The target is a YugN family protein from Sporosarcina.

Target sequence: MDFINTGLEDISVTFPIAKEVAAKYDLVLAGQWDYERVTFDKKYTVAEGIYYLRVYAITPGGDIGSNDAVLEFITPQLGKHYYPHGVEYGEDEFYPPFVVNDCKKTIAAFVKDLQAVNLK

Starting nanobody, numbered sequentially along the chain: QVQLQESGGGLVQPGGSLRLSCAASGSISSIHFNGWYRQPPGKQREWVATINRKGRTYYADSVKGRFAISRDNAKNTVYLQMNDLKPEDTAVYYCNAIEHEDISWGQGTQVTVSS

A model of the two together, with the target as the first chain:
Amino acid sequence: MDFINTGLEDISVTFPIAKEVAAKYDLVLAGQWDYERVTFDKKYTVAEGIYYLRVYAITPGGDIGSNDAVLEFITPQLGKHYYPHGVEYGEDEFYPPFVVNDCKKTIAAFVKDLQAVNLK
Amino acid sequence: QVQLQESGGGLVQPGGSLRLSCAASGSISSIHFNGWYRQPPGKQREWVATINRKGRTYYADSVKGRFAISRDNAKNTVYLQMNDLKPEDTAVYYCNAIEHEDISWGQGTQVTVSS
Repeated sequence: MDFINTGLEDISVTFPIAKEVAAKYDLVLAGQWDYERVTFDKKYTVAEGIYYLRVYAITPGGDIGSNDAVLEFITPQLGKHYYPHGVEYGEDEFYPPFVVNDCKKTIAAFVKDLQAVNLK
Repeated sequence: QVQLQESGGGLVQPGGSLRLSCAASGSISSIHFNGWYRQPPGKQREWVATINRKGRTYYADSVKGRFAISRDNAKNTVYLQMNDLKPEDTAVYYCNAIEHEDISWGQGTQVTVSS
């Protein structure tokens, strides 16, 4: 499930600020694929299974380890974890309504806080 | 995943220009970021330029003012206009596409800047 029109793609902030603000909303730094990409995850463990809200960002030509790395965001996703195959994001997947509503509130609050420090 | 194919490479004299194309197998309108990278002879691949789907562009310091990345959603193609080429720009050039956690790479096109 994709969350479109959140305003997140209009945000540009430094990585340390993004990480600090994300932590307020239980969006924790997940794995990196390389120095230019990061993911922030919010894990939901519920009766229907394990779900992840994933917020993706890149720093074009930058290094995530740098305090001046500027992040550009990608449309967030909610997916269901299927061990050992990974996370499924399909629209035909069942997403508990209370998880979806919490994702919307989490993203809206995250964007609102980042607007105060937006470099754009 | 989208399939990417670069074209437009070749041999050019210093000070010359080339336009690289990166043709996608499908719609690029959903692709969040497109980029150009290059691998000089005997060196690691390095970042050149990035464009997001809203048209915002980013450049490595070594190419600022000489290179221009652009994106044409109607043609499903990403371009790199390279002007004032230098011998240091000699490399295999790769395009990529980033859509959430997925990244797709092209096969590369050779650019050689030599007199």

All structures and outcomes here are computed predictions, and none has been tested by experiment.

The first design carries H100F in the binder's CDR3. The histidine lies against target Y56, I74 and Q77 and hydrogen bonds to the backbone of T75. The design comes out ahead in the prediction and becomes the reference. F100 contacts target D2, Y56, T75 and Q77, while both it and binder H32 go without their earlier bonds to the T75 backbone. A larger, less polar ring probably gains more by covering this surface than those bonds were worth.

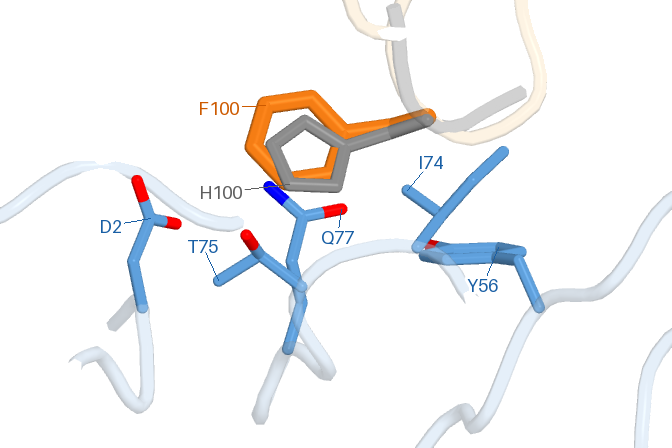
H100F beside target Y56, I74, T75 and Q77, with the old side chain in gray, the new one in orange and target residues in blue. Dashes in these pictures mark polar contacts in a single prediction; a bond that most other predictions lack is treated as absent in the text.

F33R/I98P changes two hydrophobic binder residues: F33 in CDR1 rests on target I58, E72 and I74, and I98 in CDR3 on target R37 and I58. Predicted affinity falls sharply, and the pair is discarded. No reliable binding geometry emerges. A charge beside the target's isoleucines could be responsible, as could a proline that constrains CDR3.

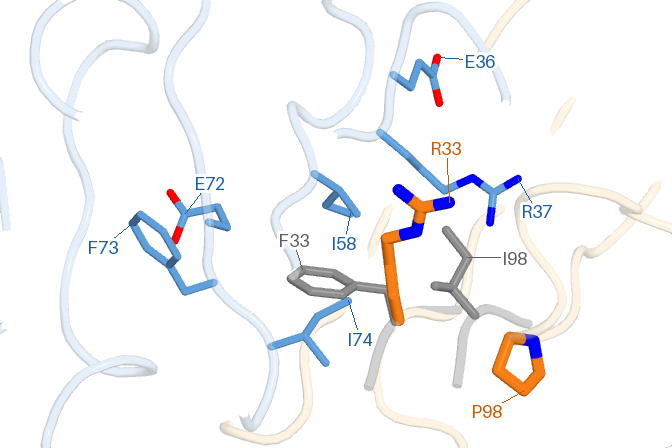
F33R/I98P laid onto the earlier design's pose, near target R37, I58, E72 and I74.

E101A trims a CDR3 glutamate that forms a salt bridge with target R54, touches Y56 and Y89, and hydrogen bonds to Y89. The mutation is predicted to be harmless but no improvement, so E101 stays. Alanine contacts target W33 and Y56 and keeps the bond from its own backbone to R37. The carboxylate's interactions may barely repay the cost of taking it out of water.

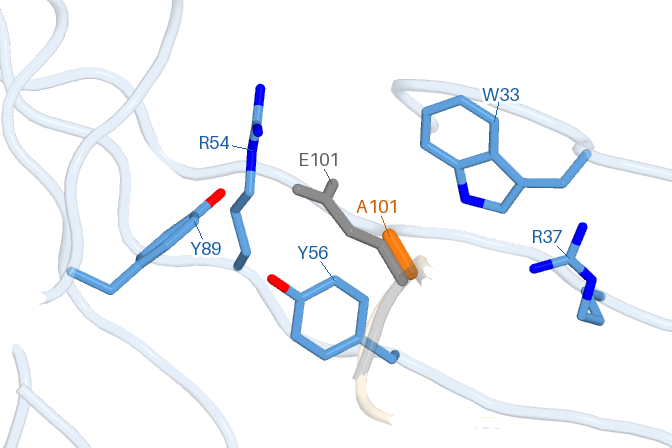
E101A among target W33, R37, R54, Y56 and Y89.

T50F/E101D shortens the same glutamate and enlarges binder T50, a CDR2 residue that sits against target P60. This design is a much poorer predicted binder and is dropped. Its placement on the target is uncertain. Since position 101 tolerates alanine, crowding by F50 is a reasonable suspicion, although a misplaced aspartate charge cannot be excluded.

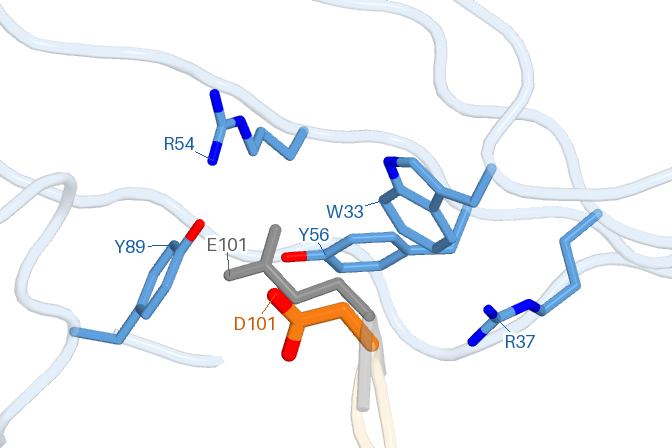
The E101D mutation, with target R37, R54, Y56 and Y89.

D102G removes a CDR3 side chain that only grazes target R37. The mutation is predicted to be very harmful, and D102 is retained. The complex is no longer modelled with confidence, which so slight a contact does not explain. Glycine may loosen the loop, or the aspartate may help to hold its shape.

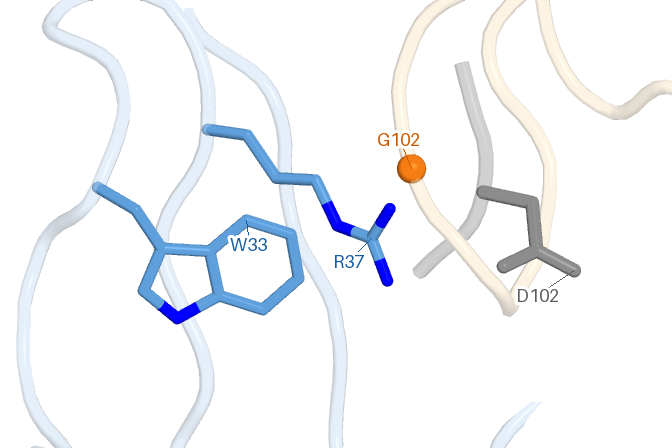
D102G near target W33 and R37.

F100Y/I103Y places two tyrosines in CDR3. One replaces the ring lying on target D2, Y56, T75 and Q77, and the other an isoleucine lying on target R37. The design finishes far behind in the prediction and is set aside. With no dependable model of the complex, the added hydroxyl at 100 and the added bulk at 103 both remain suspects.

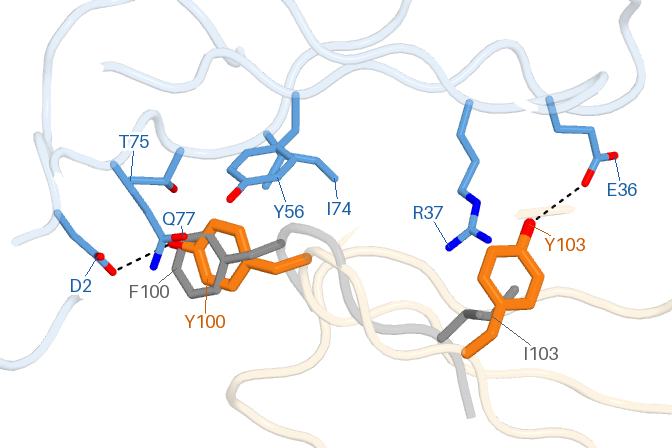
F100Y/I103Y with target D2, R37, Y56, T75 and Q77.

I103D puts an acid in place of the binder isoleucine that leans on target R37. Predicted affinity drops steeply, and the reference stands. D103 does form a salt bridge with R37, and binder F100 trades its contact with target D2 for one with I74. Nonpolar contact with the arginine seems more valuable here than pairing with its charge, and a further acid after binder E101 and D102 may also disturb the loop.

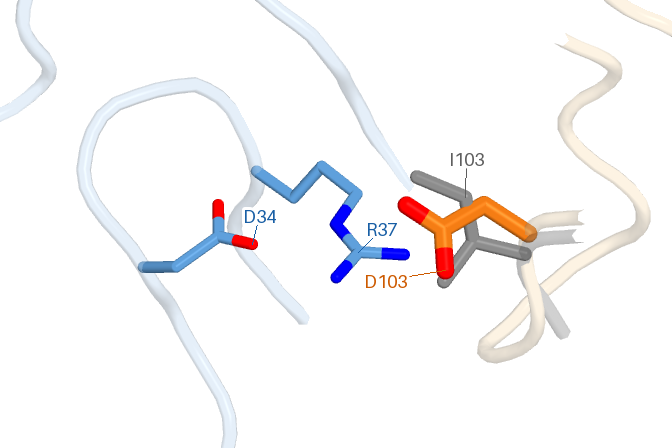
I103D beside target D34 and R37.

T50V/R56V alters the binder's CDR2, where T50 meets target P60 and R56 pairs with target E72 while lying against the like-charged K120. The result is far inferior in the prediction and is not kept. No convincing pose is found. Valine is close to threonine in size, so the loss of the long, charged arginine is a plausible cause, but neither mutation is tested alone.

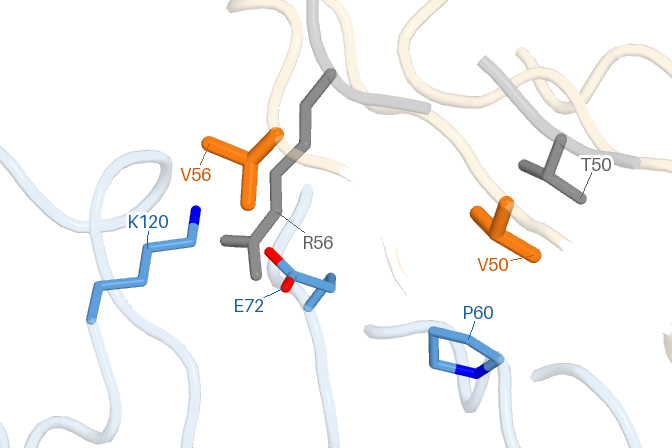
T50V/R56V near target P60, E72 and K120.

R53Q neutralizes a CDR2 arginine that makes a salt bridge with target E9 and a hydrogen bond with T75. This design is a far weaker predicted binder, so R53 remains. The model cannot settle on how it binds. Glutamine is shorter and uncharged, and presumably cannot replace the link to E9.

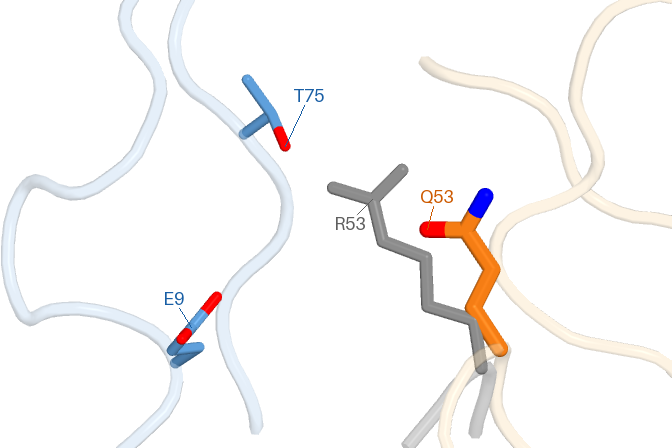
R53Q with target E9 and T75.

Y58N removes a ring from the binder's CDR2, one that covers target P60 and E72 and hydrogen bonds to E72. Predicted affinity falls, and the mutation is rejected. N58 merely brushes E72, and binder F100 again shifts from target D2 to I74. Aromatic rings stack well on proline, so uncovering P60 is a likely cost.

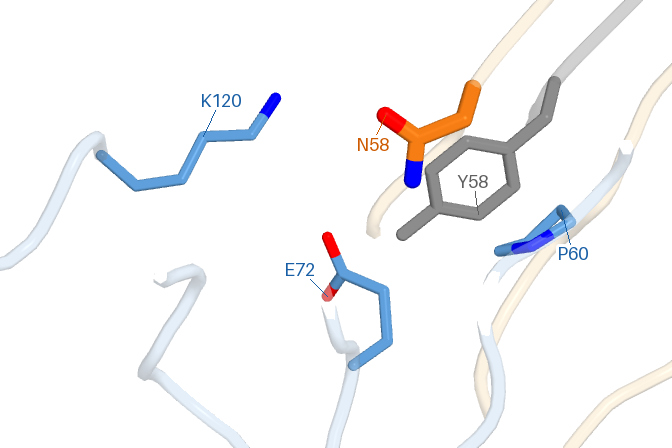
Y58N near target P60, E72 and K120.

E99Q/I103L makes two conservative changes in CDR3, where E99 has no lasting contact with the target and I103 rests on target R37. The design is a better predicted binder and takes over as the reference. Q99 still makes no steady contact, L103 still lies on R37, and the salt bridge from binder R56 to target E72 disappears. These contacts do not account for the gain. Leucine may fit better, or one less negative charge may suit an acidic target, but the two effects cannot be separated.

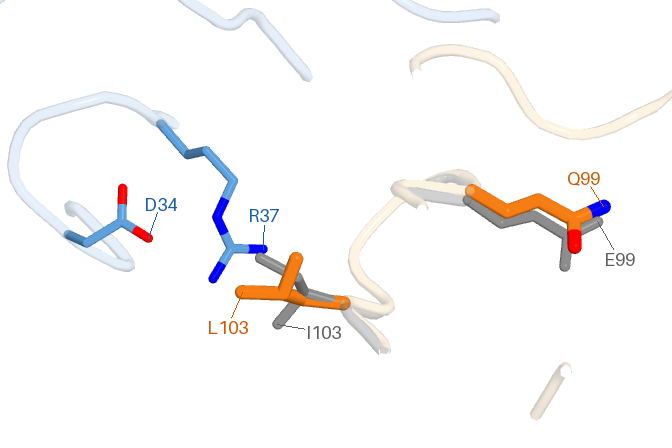
E99Q/I103L near target D34 and R37.

R53L puts a hydrophobic residue in place of the binder arginine that holds target E9 and T75. It comes out behind in the prediction and is not adopted. L53 finds no stable partner. Together with the glutamine result, this suggests that the site needs arginine's reach and positive charge.

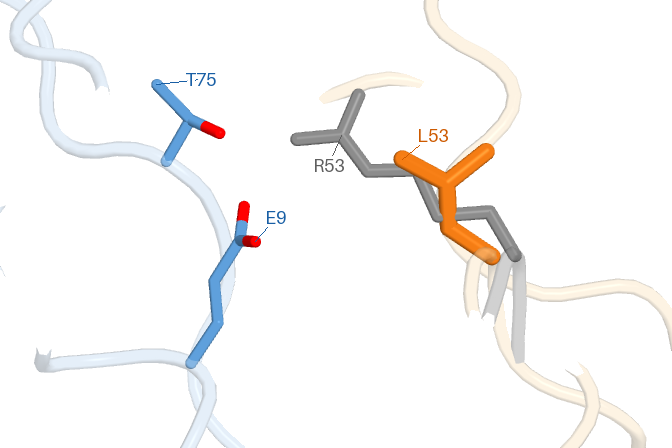
R53L with target E9 and T75.

F100D exchanges the binder's ring on target D2, Y56, T75 and Q77 for a small acid. The mutation is predicted to be severely harmful, and F100 stays. No trustworthy pose results. Aspartate would cover little of target Y56 and would bring a like charge toward D2, which fits a preference for a nonpolar ring.

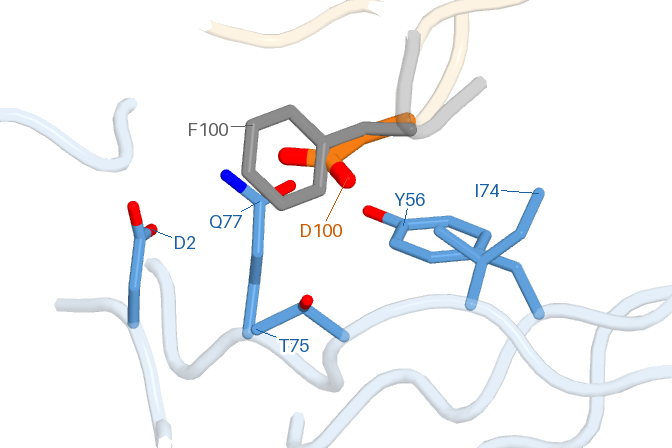
F100D laid onto the earlier design's pose, among target D2, Y56, T75 and Q77.

I98Q makes a polar residue of the CDR3 isoleucine that contacts target R37 and I58. Predicted affinity falls a long way, leaving the reference unchanged. Q98 touches target R37 and I74 but no longer I58. An amide is probably a poor substitute for a compact hydrocarbon on this hydrophobic patch.

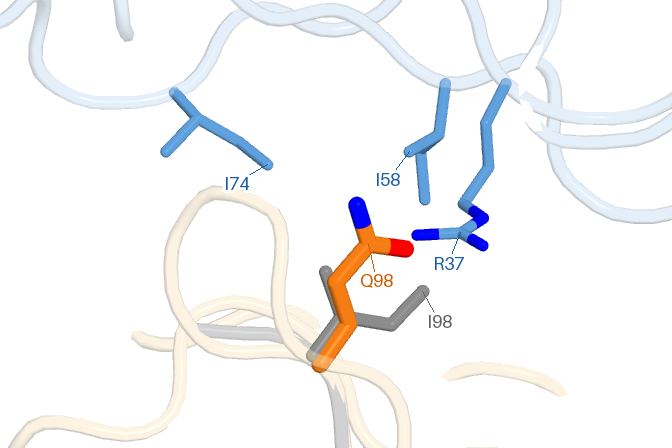
I98Q with target R37, I58 and I74.

Y58W enlarges the binder ring that lies over target P60 and E72 and hydrogen bonds to the latter. The design is superior in the prediction and becomes the reference. W58 keeps both contacts without the hydrogen bond, while binder R56 regains its salt bridge with target E72 and adds a hydrogen bond to S12. The order of asparagine, tyrosine and tryptophan suggests that aromatic surface matters most here, perhaps helped by better placement of the neighboring arginine.

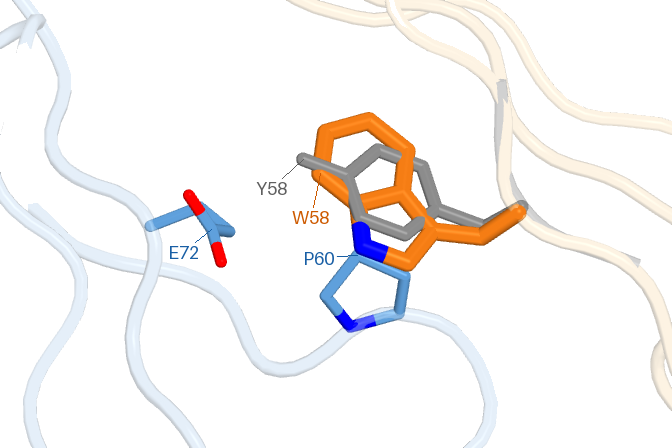
Y58W against target P60 and E72.

F33L keeps the CDR1 position hydrophobic but removes the ring that spans target I58, E72 and I74. It is a much poorer predicted binder and is discarded. L33 reaches only target I58, though binder H32 gains a contact with T75. Hydrophobicity alone appears insufficient without the breadth to cover the whole patch.

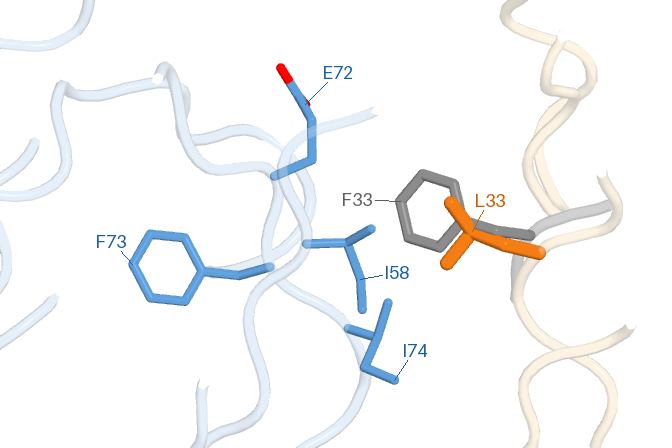
F33L near target I58, E72 and I74.

R56N/I98Y replaces the binder arginine bonded to target S12 and E72, along with the isoleucine on target R37 and I58. The pair ends far behind in the prediction and is not carried forward. N56 loses both bonds and only skims target K120. Y98 keeps the old contacts and adds a hydrogen bond to target E36, and binder H32 again meets T75. The arginine's lost bonds are the more visible damage, but a tyrosine may also be too bulky at 98.

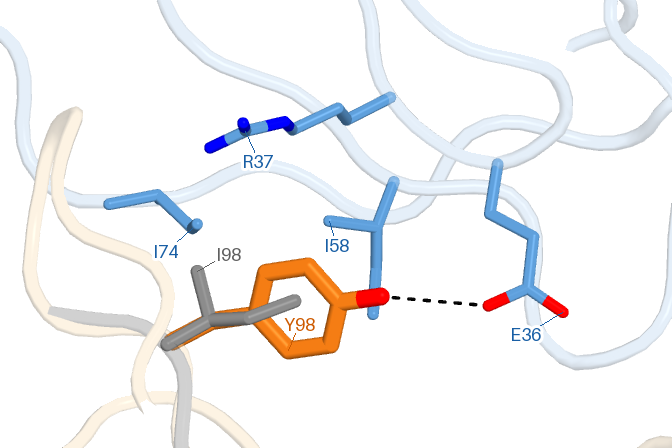
The I98Y mutation, with target E36, R37, I58 and I74.

F33Y/E101I adds a hydroxyl to the binder ring on target I58, E72 and I74, and replaces the glutamate that engages target R54, Y56 and Y89. Predicted affinity declines, and the reference is kept. Y33 retains the ring's contacts, while I101, like alanine before it, touches target W33 and Y56 and preserves the backbone bond to R37. Because alanine is tolerated, the lost salt bridge is unlikely to be the whole cause. The new hydroxyl or the branched side chain may fit poorly.

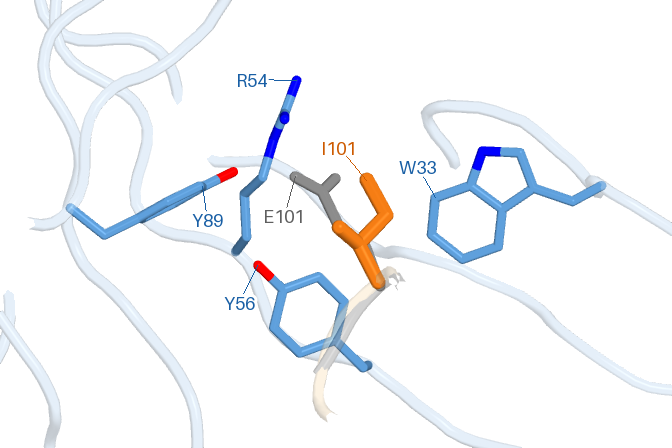
The E101I mutation among target W33, R54, Y56 and Y89.

The best design overall combines Y58W, E99Q, H100F and I103L. It is a far better predicted binder than the start, and its interface is modelled with confidence.

Final sequence: QVQLQESGGGLVQPGGSLRLSCAASGSISSIHFNGWYRQPPGKQREWVATINRKGRTWYADSVKGRFAISRDNAKNTVYLQMNDLKPEDTAVYYCNAIQFEDLSWGQGTQVTVSS

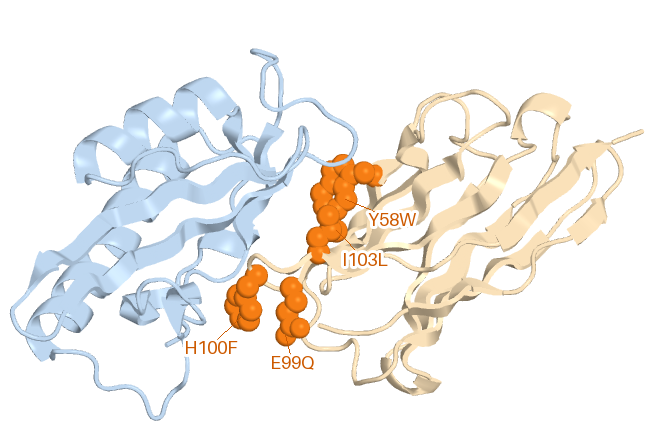
The final complex, with the target in pale blue, the binder in pale orange and the side chains that differ from the start as orange spheres.

The predictions favor a binder that covers this target with well-fitted nonpolar side chains: phenylalanine at 33 across target I58 and I74, isoleucine at 98 on target I58, phenylalanine at 100 on target Y56, tryptophan at 58 on target P60, and leucine or isoleucine at 103 on target R37. They also favor arginine at 53 for target E9 and, on the evidence of paired mutations only, arginine at 56 for target E72 and threonine at 50. Binder H32, Y37, W47 and K54 also contact the target but are never varied. Position 101 accepts alanine despite losing a salt bridge, whereas D102 is best kept despite its slight contact. The predictions disfavor smaller side chains at 33, 58 and 100, neutral replacements for R53, glycine at 102, and trading nonpolar contact at 98 or 103 for a polar group, even one that makes a new salt bridge.